Our target was a SprT-like domain-containing protein from Cyanophyceae. The site was an exposed strand edge and its neighbouring loops, and we began with a minibinder of 63 residues.

Target sequence: MRLEDHTGKFSEAELQELVNFICNDLLSTEIDTEWLDVIRIRKDDRSGYRGYWKFKLRFDTQNQIDGIVAVVVLNYYYVRTLDALKEVLAHEYGHHWTLSHLLVNQRIIDVWKERIPIEYYQLRGLNNQAHAHDYSKGWHCCDKEIIAEDYRVLFAPKPYNENHRMVVNFDSPLVQPNQEIKKYIESLQTP

Starting binder: MKRYAEIDLTIRGIEIDASLFDEDGNLLESYYELTDPDLNSEEILEKARELVKKVIELYEEKQ

This is the structural model for those sequences.
Amino acid sequence: MRLEDHTGKFSEAELQELVNFICNDLLSTEIDTEWLDVIRIRKDDRSGYRGYWKFKLRFDTQNQIDGIVAVVVLNYYYVRTLDALKEVLAHEYGHHWTLSHLLVNQRIIDVWKERIPIEYYQLRGLNNQAHAHDYSKGWHCCDKEIIAEDYRVLFAPKPYNENHRMVVNFDSPLVQPNQEIKKYIESLQTP
Amino acid sequence: MKRYAEIDLTIRGIEIDASLFDEDGNLLESYYELTDPDLNSEEILEKARELVKKVIELYEEKQ
């Protein structure tokens, strides 16, 4: 995992705190941290995103998926302090943890178009939401974003685990994630 | 000598890019195809595997 600060606003020590945050404070393993190739901090006033996660599939010489090559981008235009970066990183690592398992272990390759498995839908009461699998009903209604916020609230330390954006910020039927949701997310560990 | 391939899936369904690397991460060859945006995960995976074979074949033809 590499750190690329395109803004010049953070010291090497501050950048190393982001790596230590993933490795020591979040739900992570040696394998999934290895699959995260780079954390990039840049200033982008045009995208509207505070951060995002993207990936490429990695194939071995036996033509099998043996991992991913992932990137987290943190947008300094909206996210200006180390504490704010950690909070956003916890959400984006929630994507990394949950979606890398779906890609590699369940072969759900079109992760932004396909539903998160039925087990999560049952735990979260999403079965009656016809469009929860994509962004057509908004960011707050998308299953990928809900599970990434569940990850952040369940596994990040204070204060980076506060104010679940689908529970606190809107008149939402969702409640704080419970132990069954926690166990589900923990079960997505890549072998 | 353990080579690997990276497959970049364009989310908007326009193309699938394959890149072949040596064990040190040096790019050996690349290849892409335009793709049907309506493919499901199994079909996309099958295409990705075909592109891995193709990029290896293209590299080896040049040796």

The binder's first strand paired with the target's backbone at Leu57 and Phe59. Its first helix lay across Phe59 and reached the target loops around Asn63 and Ile109. All structures and binding effects here were computed and would need confirming by experiment.

We compared each mutant with the reference, the best design up to that point. Edits always name binder residues.

## Mutant 1: Ala5Glu/Leu9Phe

We began on the strand, where Ala5 made a backbone hydrogen bond with target Phe59 and Leu9 rested against target Leu57. The binder was changed by Ala5Glu/Leu9Phe, and what followed for predicted binding was severe impairment. No reliable pose emerged. Perhaps the ring was too bulky, or the charge unwelcome near Phe59, but we could not separate the two.

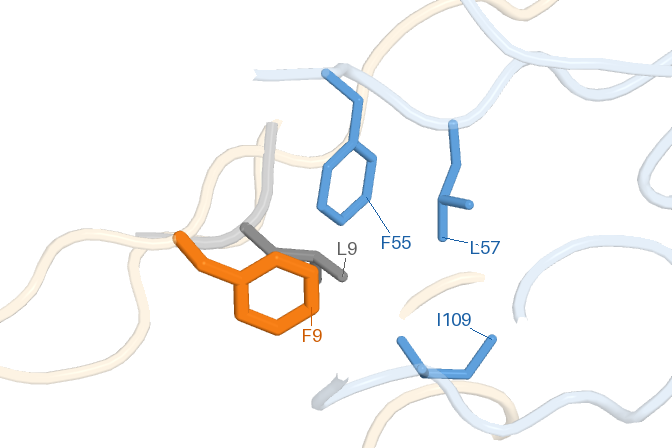
Leu9Phe is laid onto the earlier pose near target Phe55, Leu57 and Ile109, with the old side chain gray, the new one orange and target residues blue. Here and below, any dashes link polar atoms that lie close in one sampled model; the text follows the consensus of the predictions, so the two can differ.

## Mutant 2: Ile7Tyr/Ile44His

Ile7 paired with the backbone of target Leu57 and touched Phe59, while Ile44, on the helix, met target Asp110. Relative to the reference, Ile7Tyr/Ile44His made a far poorer predicted binder, with no dependable placement. Polar rings may have fitted badly where aliphatic side chains had been.

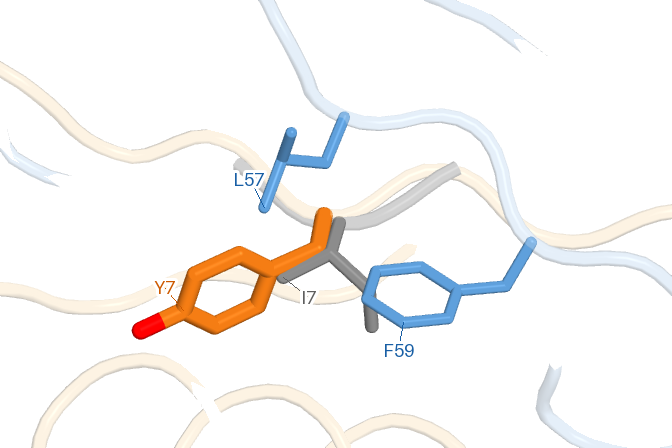
Ile7Tyr is shown beside target Leu57 and Phe59.

## Mutant 3: Ile7Met/Asp38Glu

Here Ile7 changed along with Asp38, a loop residue that only grazed target Lys113. Our verdict on Ile7Met/Asp38Glu was probable impairment, and a large one. The pose was uncertain. Methionine is hydrophobic but flexible and unbranched, so if position 7 was responsible, greasiness alone was not enough.

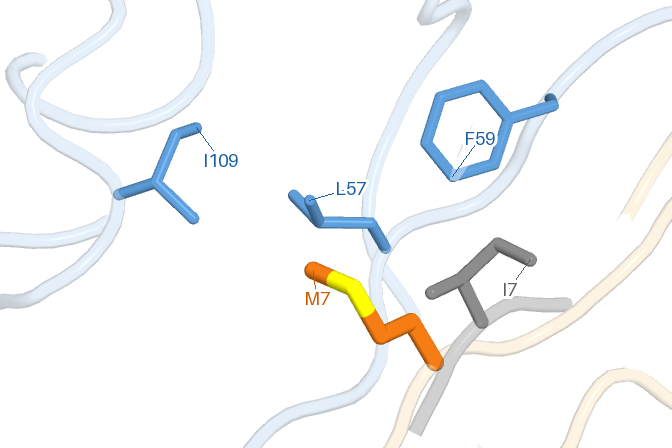
Ile7Met is shown with target Leu57, Phe59 and Ile109.

## Mutant 4: Glu6Asp/Ile7Ser

Glu6, next to Ile7 on the strand, lay against target Lys56 and Val69. Put simply, Glu6Asp/Ile7Ser was predicted to make the binder stick far less tightly. No convincing complex formed. Serine would offer little to Phe59, although the shorter acid might also have mattered.

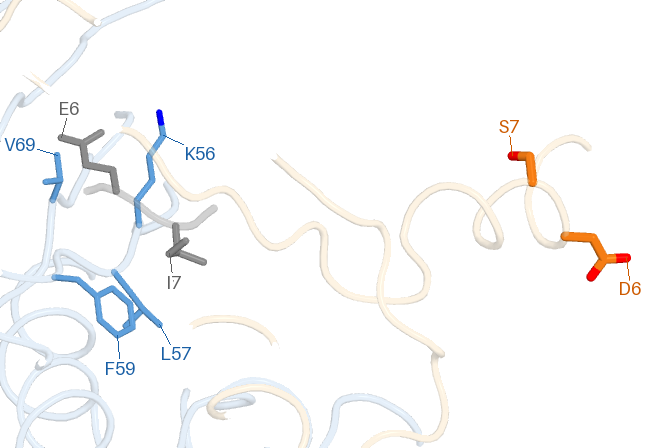
Glu6Asp/Ile7Ser is laid onto the earlier pose beside target Lys56, Leu57, Phe59 and Val69.

## Mutant 5: Ile7Pro/Ile44Ser

This pair again altered the isoleucines facing target Phe59 and Asp110. Ile7Pro/Ile44Ser yielded a binder expected to grip far less firmly than the reference. We had no trustworthy contacts to inspect, but proline lacks an amide hydrogen and distorts strands, so it plausibly disrupted the pairing with target Leu57.

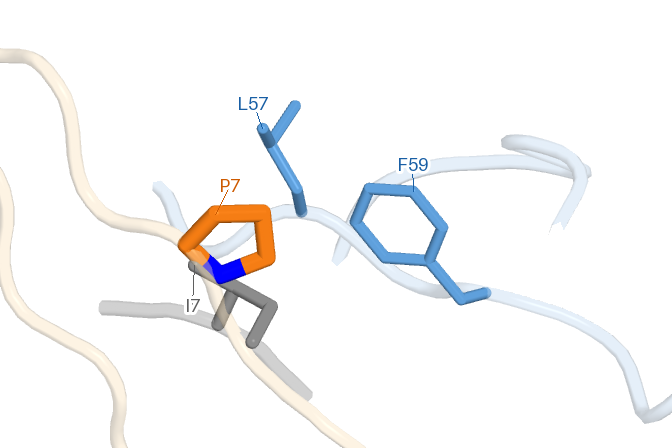
Ile7Pro is laid onto the earlier pose beside target Leu57 and Phe59.

## Mutant 6: Ser41Tyr/Lys53Gln

On the helix, Ser41 hydrogen-bonded to target Glu114 and to the backbone of Ile109 and Asp110. Lys53 hardly reached target Asn63. Ser41Tyr/Lys53Gln was a predicted loss for binding, so the starting design remained our reference. The pose was unresolved, though tyrosine may have been too large to sit so close to the target loop.

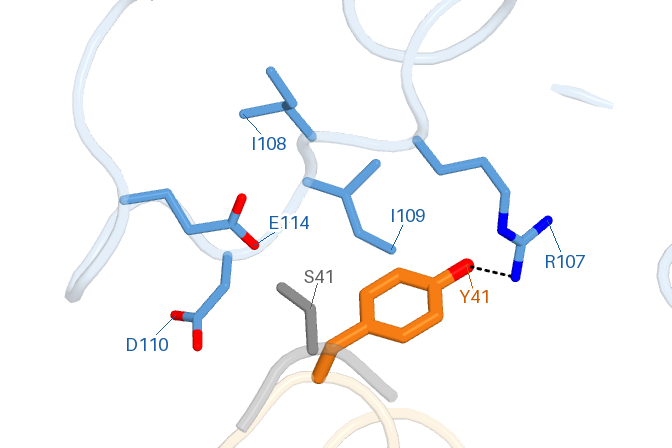
Ser41Tyr is shown near target Ile109, Asp110 and Glu114.

## Mutant 7: Ile7Val/Thr10Asp

We returned to Ile7, against target Leu57 and Phe59, along with Thr10, a strand residue with no steady target contact. The binder was changed by Ile7Val/Thr10Asp, and what followed was a predicted enhancement. This became the reference.

Val7 kept isoleucine's contacts, and Asp10 found no lasting partner. Elsewhere, binder Arg49 no longer sat near the like charge of target Arg107. Valine's strand-friendly beta branching may have preserved the pairing while that repulsion eased, but neither edit could take sole credit.

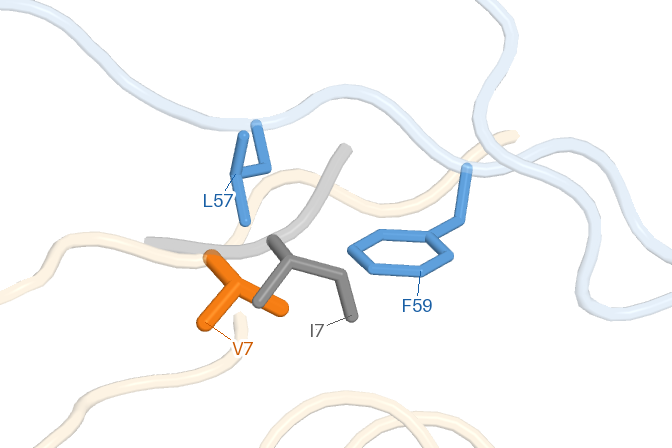
Ile7Val is shown beside target Leu57 and Phe59.

## Mutant 8: Ser41Tyr/Val52Leu

Ser41 now hydrogen-bonded to target Glu114 and the Ile109 backbone, and Val52, further along the helix, touched target Phe59. Relative to the reference, Ser41Tyr/Val52Leu made a poorer predicted binder.

Tyr41 touched Ile109 and bonded through its backbone to target Asp110, but lost serine's hydrogen bonds. Leu52 reached target Phe59 and Asn63. The pose shifted: the strand gained contacts with target Lys54 and Phe55, while binder Leu45 left Phe59 and Arg49 left Asn63. The added bulk may have unseated the helix.

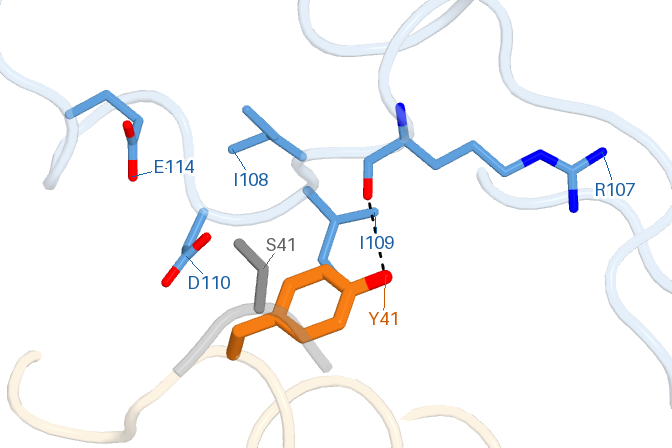
Ser41Tyr is shown with target Arg107, Ile109, Asp110 and Glu114.

## Mutant 9: Val7Met/Asp8Leu

Val7 met target Leu57 and Phe59, and its neighbour Asp8 leaned on target Lys56. For binding, Val7Met/Asp8Leu meant probable impairment, by a wide margin. No reliable pose remained. Losing beta branching at position 7, or an acid beside the lysine, could each have contributed.

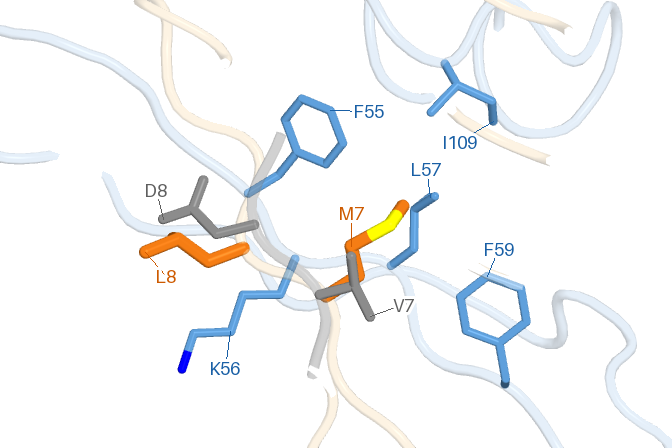
Val7Met/Asp8Leu is shown with target Lys56, Leu57 and Phe59.

## Mutant 10: Ile14Asn/Arg49His

Ile14 sat in a loop without a steady target contact, and Arg49, on the helix, rested against target Asn63. Put simply, Ile14Asn/Arg49His was predicted to make the binder stick more tightly, and we carried both edits forward.

His49 touched target Phe59 and Asn63, hydrogen-bonding with both the side chain and backbone of the latter. Asn14 stayed uninvolved. That made the compact, polar histidine ring the likelier cause, although it was never tested alone.

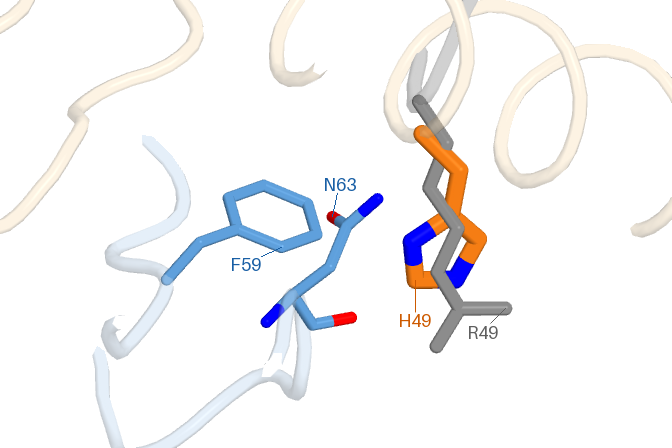
Arg49His is shown with target Phe59 and Asn63.

## Mutant 11: Val7Ala/Ile11Met

Along the strand, Val7 still met target Leu57 and Phe59, and Ile11 touched target Trp112. Val7Ala/Ile11Met yielded a binder modelled to grip less firmly than the reference.

Ala7 kept valine's contacts, but Met11 left Trp112 and merely brushed target Asp110 and Lys113. Binder Ala48 also lost touch with Phe59. Thinner hydrophobic packing, from either edit, seemed the likely reason.

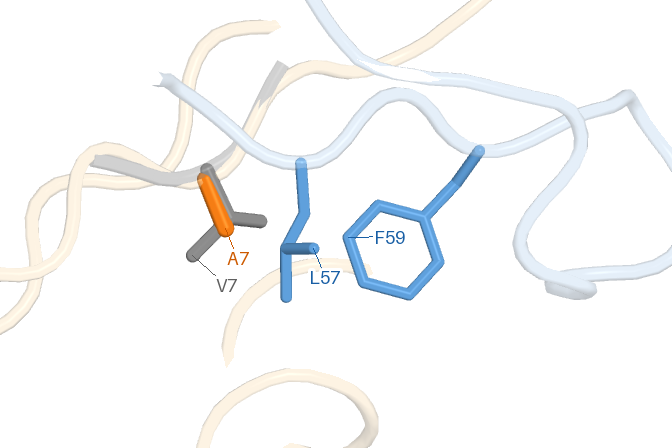
Val7Ala is shown beside target Leu57 and Phe59.

## Mutant 12: Arg12Asn/Leu45Lys

Arg12, on the strand, only skimmed target Tyr49, whereas Leu45, on the helix, nestled against target Ile65, Arg107 and Ile109. Arg12Asn/Leu45Lys was roughly binding-neutral in the prediction, and the reference stood.

Asn12 had no stable partner. Lys45 kept the Ile109 contact but put a positive charge near Arg107, and binder Ser41 lost its hold on Ile109 and the Asp110 backbone. The contacts did not explain why this cost so little.

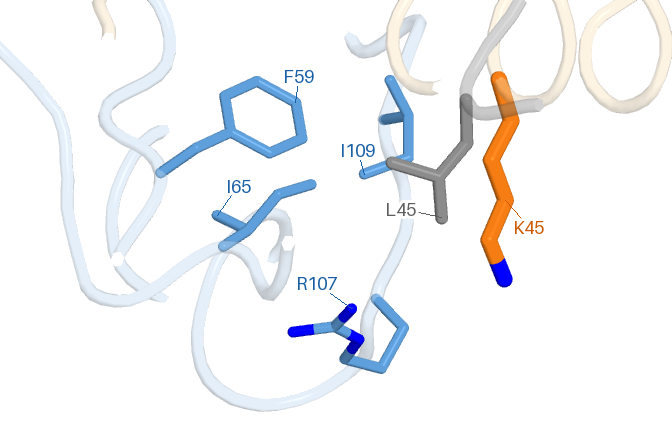
Leu45Lys is shown among target Phe59, Ile65, Arg107 and Ile109.

## Mutant 13: Lys2Ser/Glu6Asp

Lys2, near the binder's start, scarcely met target Thr61, and Glu6 lay against target Lys56 and Val69. The binder was changed by Lys2Ser/Glu6Asp, with essentially no net effect on computed binding, so we kept neither edit.

Ser2 made no steady contact. Asp6 retained Lys56 and traded Val69 for a salt bridge with target Arg58, perhaps an even exchange. In hindsight, this pointed toward Ile7Ser as the trouble in mutant 4.

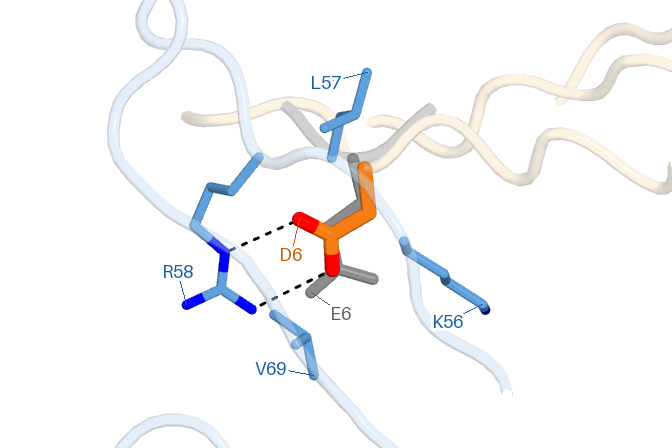
Glu6Asp is shown with target Lys56, Arg58 and Val69.

## Mutant 14: Ala5Gly/Leu9Ile

Ala5 paired with the backbone of target Phe59, and Leu9 touched target Phe55 and Leu57. Relative to the reference, Ala5Gly/Leu9Ile made a better predicted binder, and it became our new reference.

The strand pairing slid by two residues. Val7 now paired with Phe59, while Ile9 paired with Leu57 and leaned on Phe59. Gly5 only grazed target Asp60 and Thr61. Binder Tyr4 left target Arg58, and Glu6 gave up Val69 for a salt bridge with that arginine. Glycine is a poor strand former and isoleucine a good one, so together they may have favored the new register.

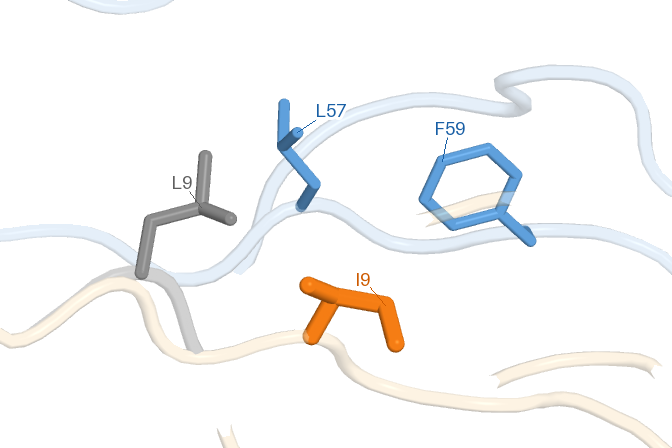
Leu9Ile is shown beside target Leu57 and Phe59, with the old binder laid onto the new pose.

## Mutant 15: Ser41Trp/Leu45Phe

In this pose, Ser41 hydrogen-bonded with target Ile109, Asp110 and Glu114, and Leu45 touched target Phe59, Arg107 and Ile109. Ser41Trp/Leu45Phe yielded a binder expected to grip far less firmly. It could not be placed with confidence, and the two large rings had probably crowded the helix away from the target loop.

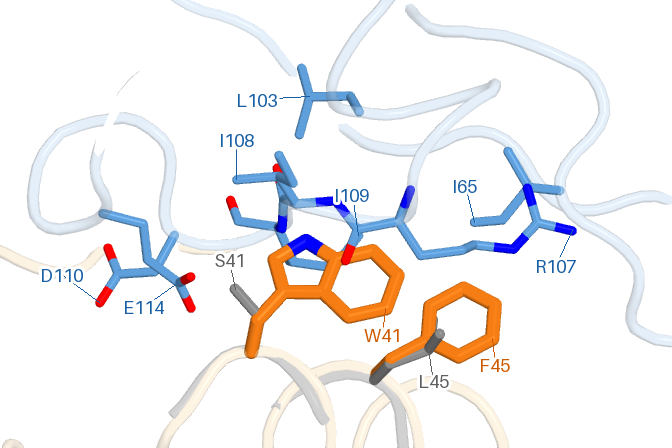
Ser41Trp/Leu45Phe is laid onto the earlier pose near target Ile65, Arg107, Ile109, Asp110 and Glu114.

## Mutant 16: Asp10Ser/Val52Ile

Asp10 now rested against target Lys56, and Val52 against target Phe59 and Asn63. Asp10Ser/Val52Ile was a large predicted loss for binding, leaving the reference unchanged.

Ser10 still touched Lys56, but without a complementary charge. Ile52 kept only Phe59, and binder His49 lost much of its hold on Asn63. As with leucine earlier, a larger residue at 52 may have displaced position 49, though the lost charge could also have mattered.

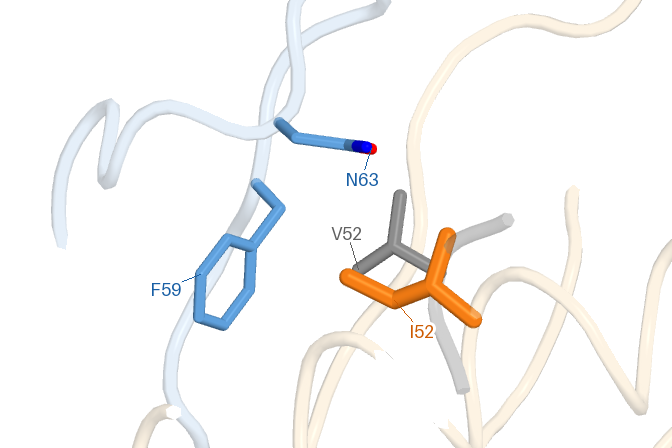
Val52Ile is shown with target Phe59 and Asn63.

## What the target asked for

The best design was mutant 14, which carried Ala5Gly/Ile7Val/Leu9Ile/Thr10Asp/Ile14Asn/Arg49His. Its interface was confidently modelled, and it was predicted to bind far better than the start.

Final binder: MKRYGEVDIDIRGNEIDASLFDEDGNLLESYYELTDPDLNSEEILEKAHELVKKVIELYEEKQ

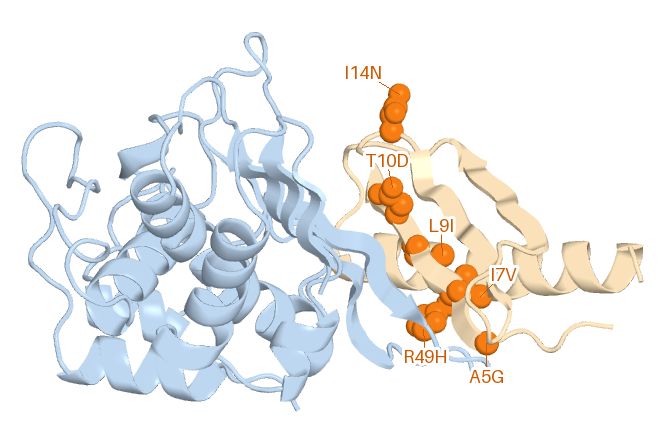
The final complex is shown with the target pale blue, the binder pale orange and the side chains that differ from the start as orange spheres.

Because edits came in pairs, our lessons about single positions remained inferences. The predictions favored a binder strand paired with target Leu57 and Phe59 through beta-branched hydrophobic residues, Val7 and Ile9. Around them, the acidic Glu6, Asp8 and Asp10 complemented target Lys56 and Arg58.

On the helix, they favored a small hydrogen-bonding residue, Ser41, against target Ile109, Asp110 and Glu114. The aliphatic Ile44, Leu45, Ala48 and Val52 covered target Ile109 and Phe59, although position 45 tolerated lysine. His49 supplied a polar ring that engaged both Phe59 and Asn63.

The predictions argued against aromatic bulk at binder positions 9, 41 and 45, against enlarging Val52, and against giving up the acids at 8 and 10. Most consistently, they disfavored mutants that lost beta branching at position 7.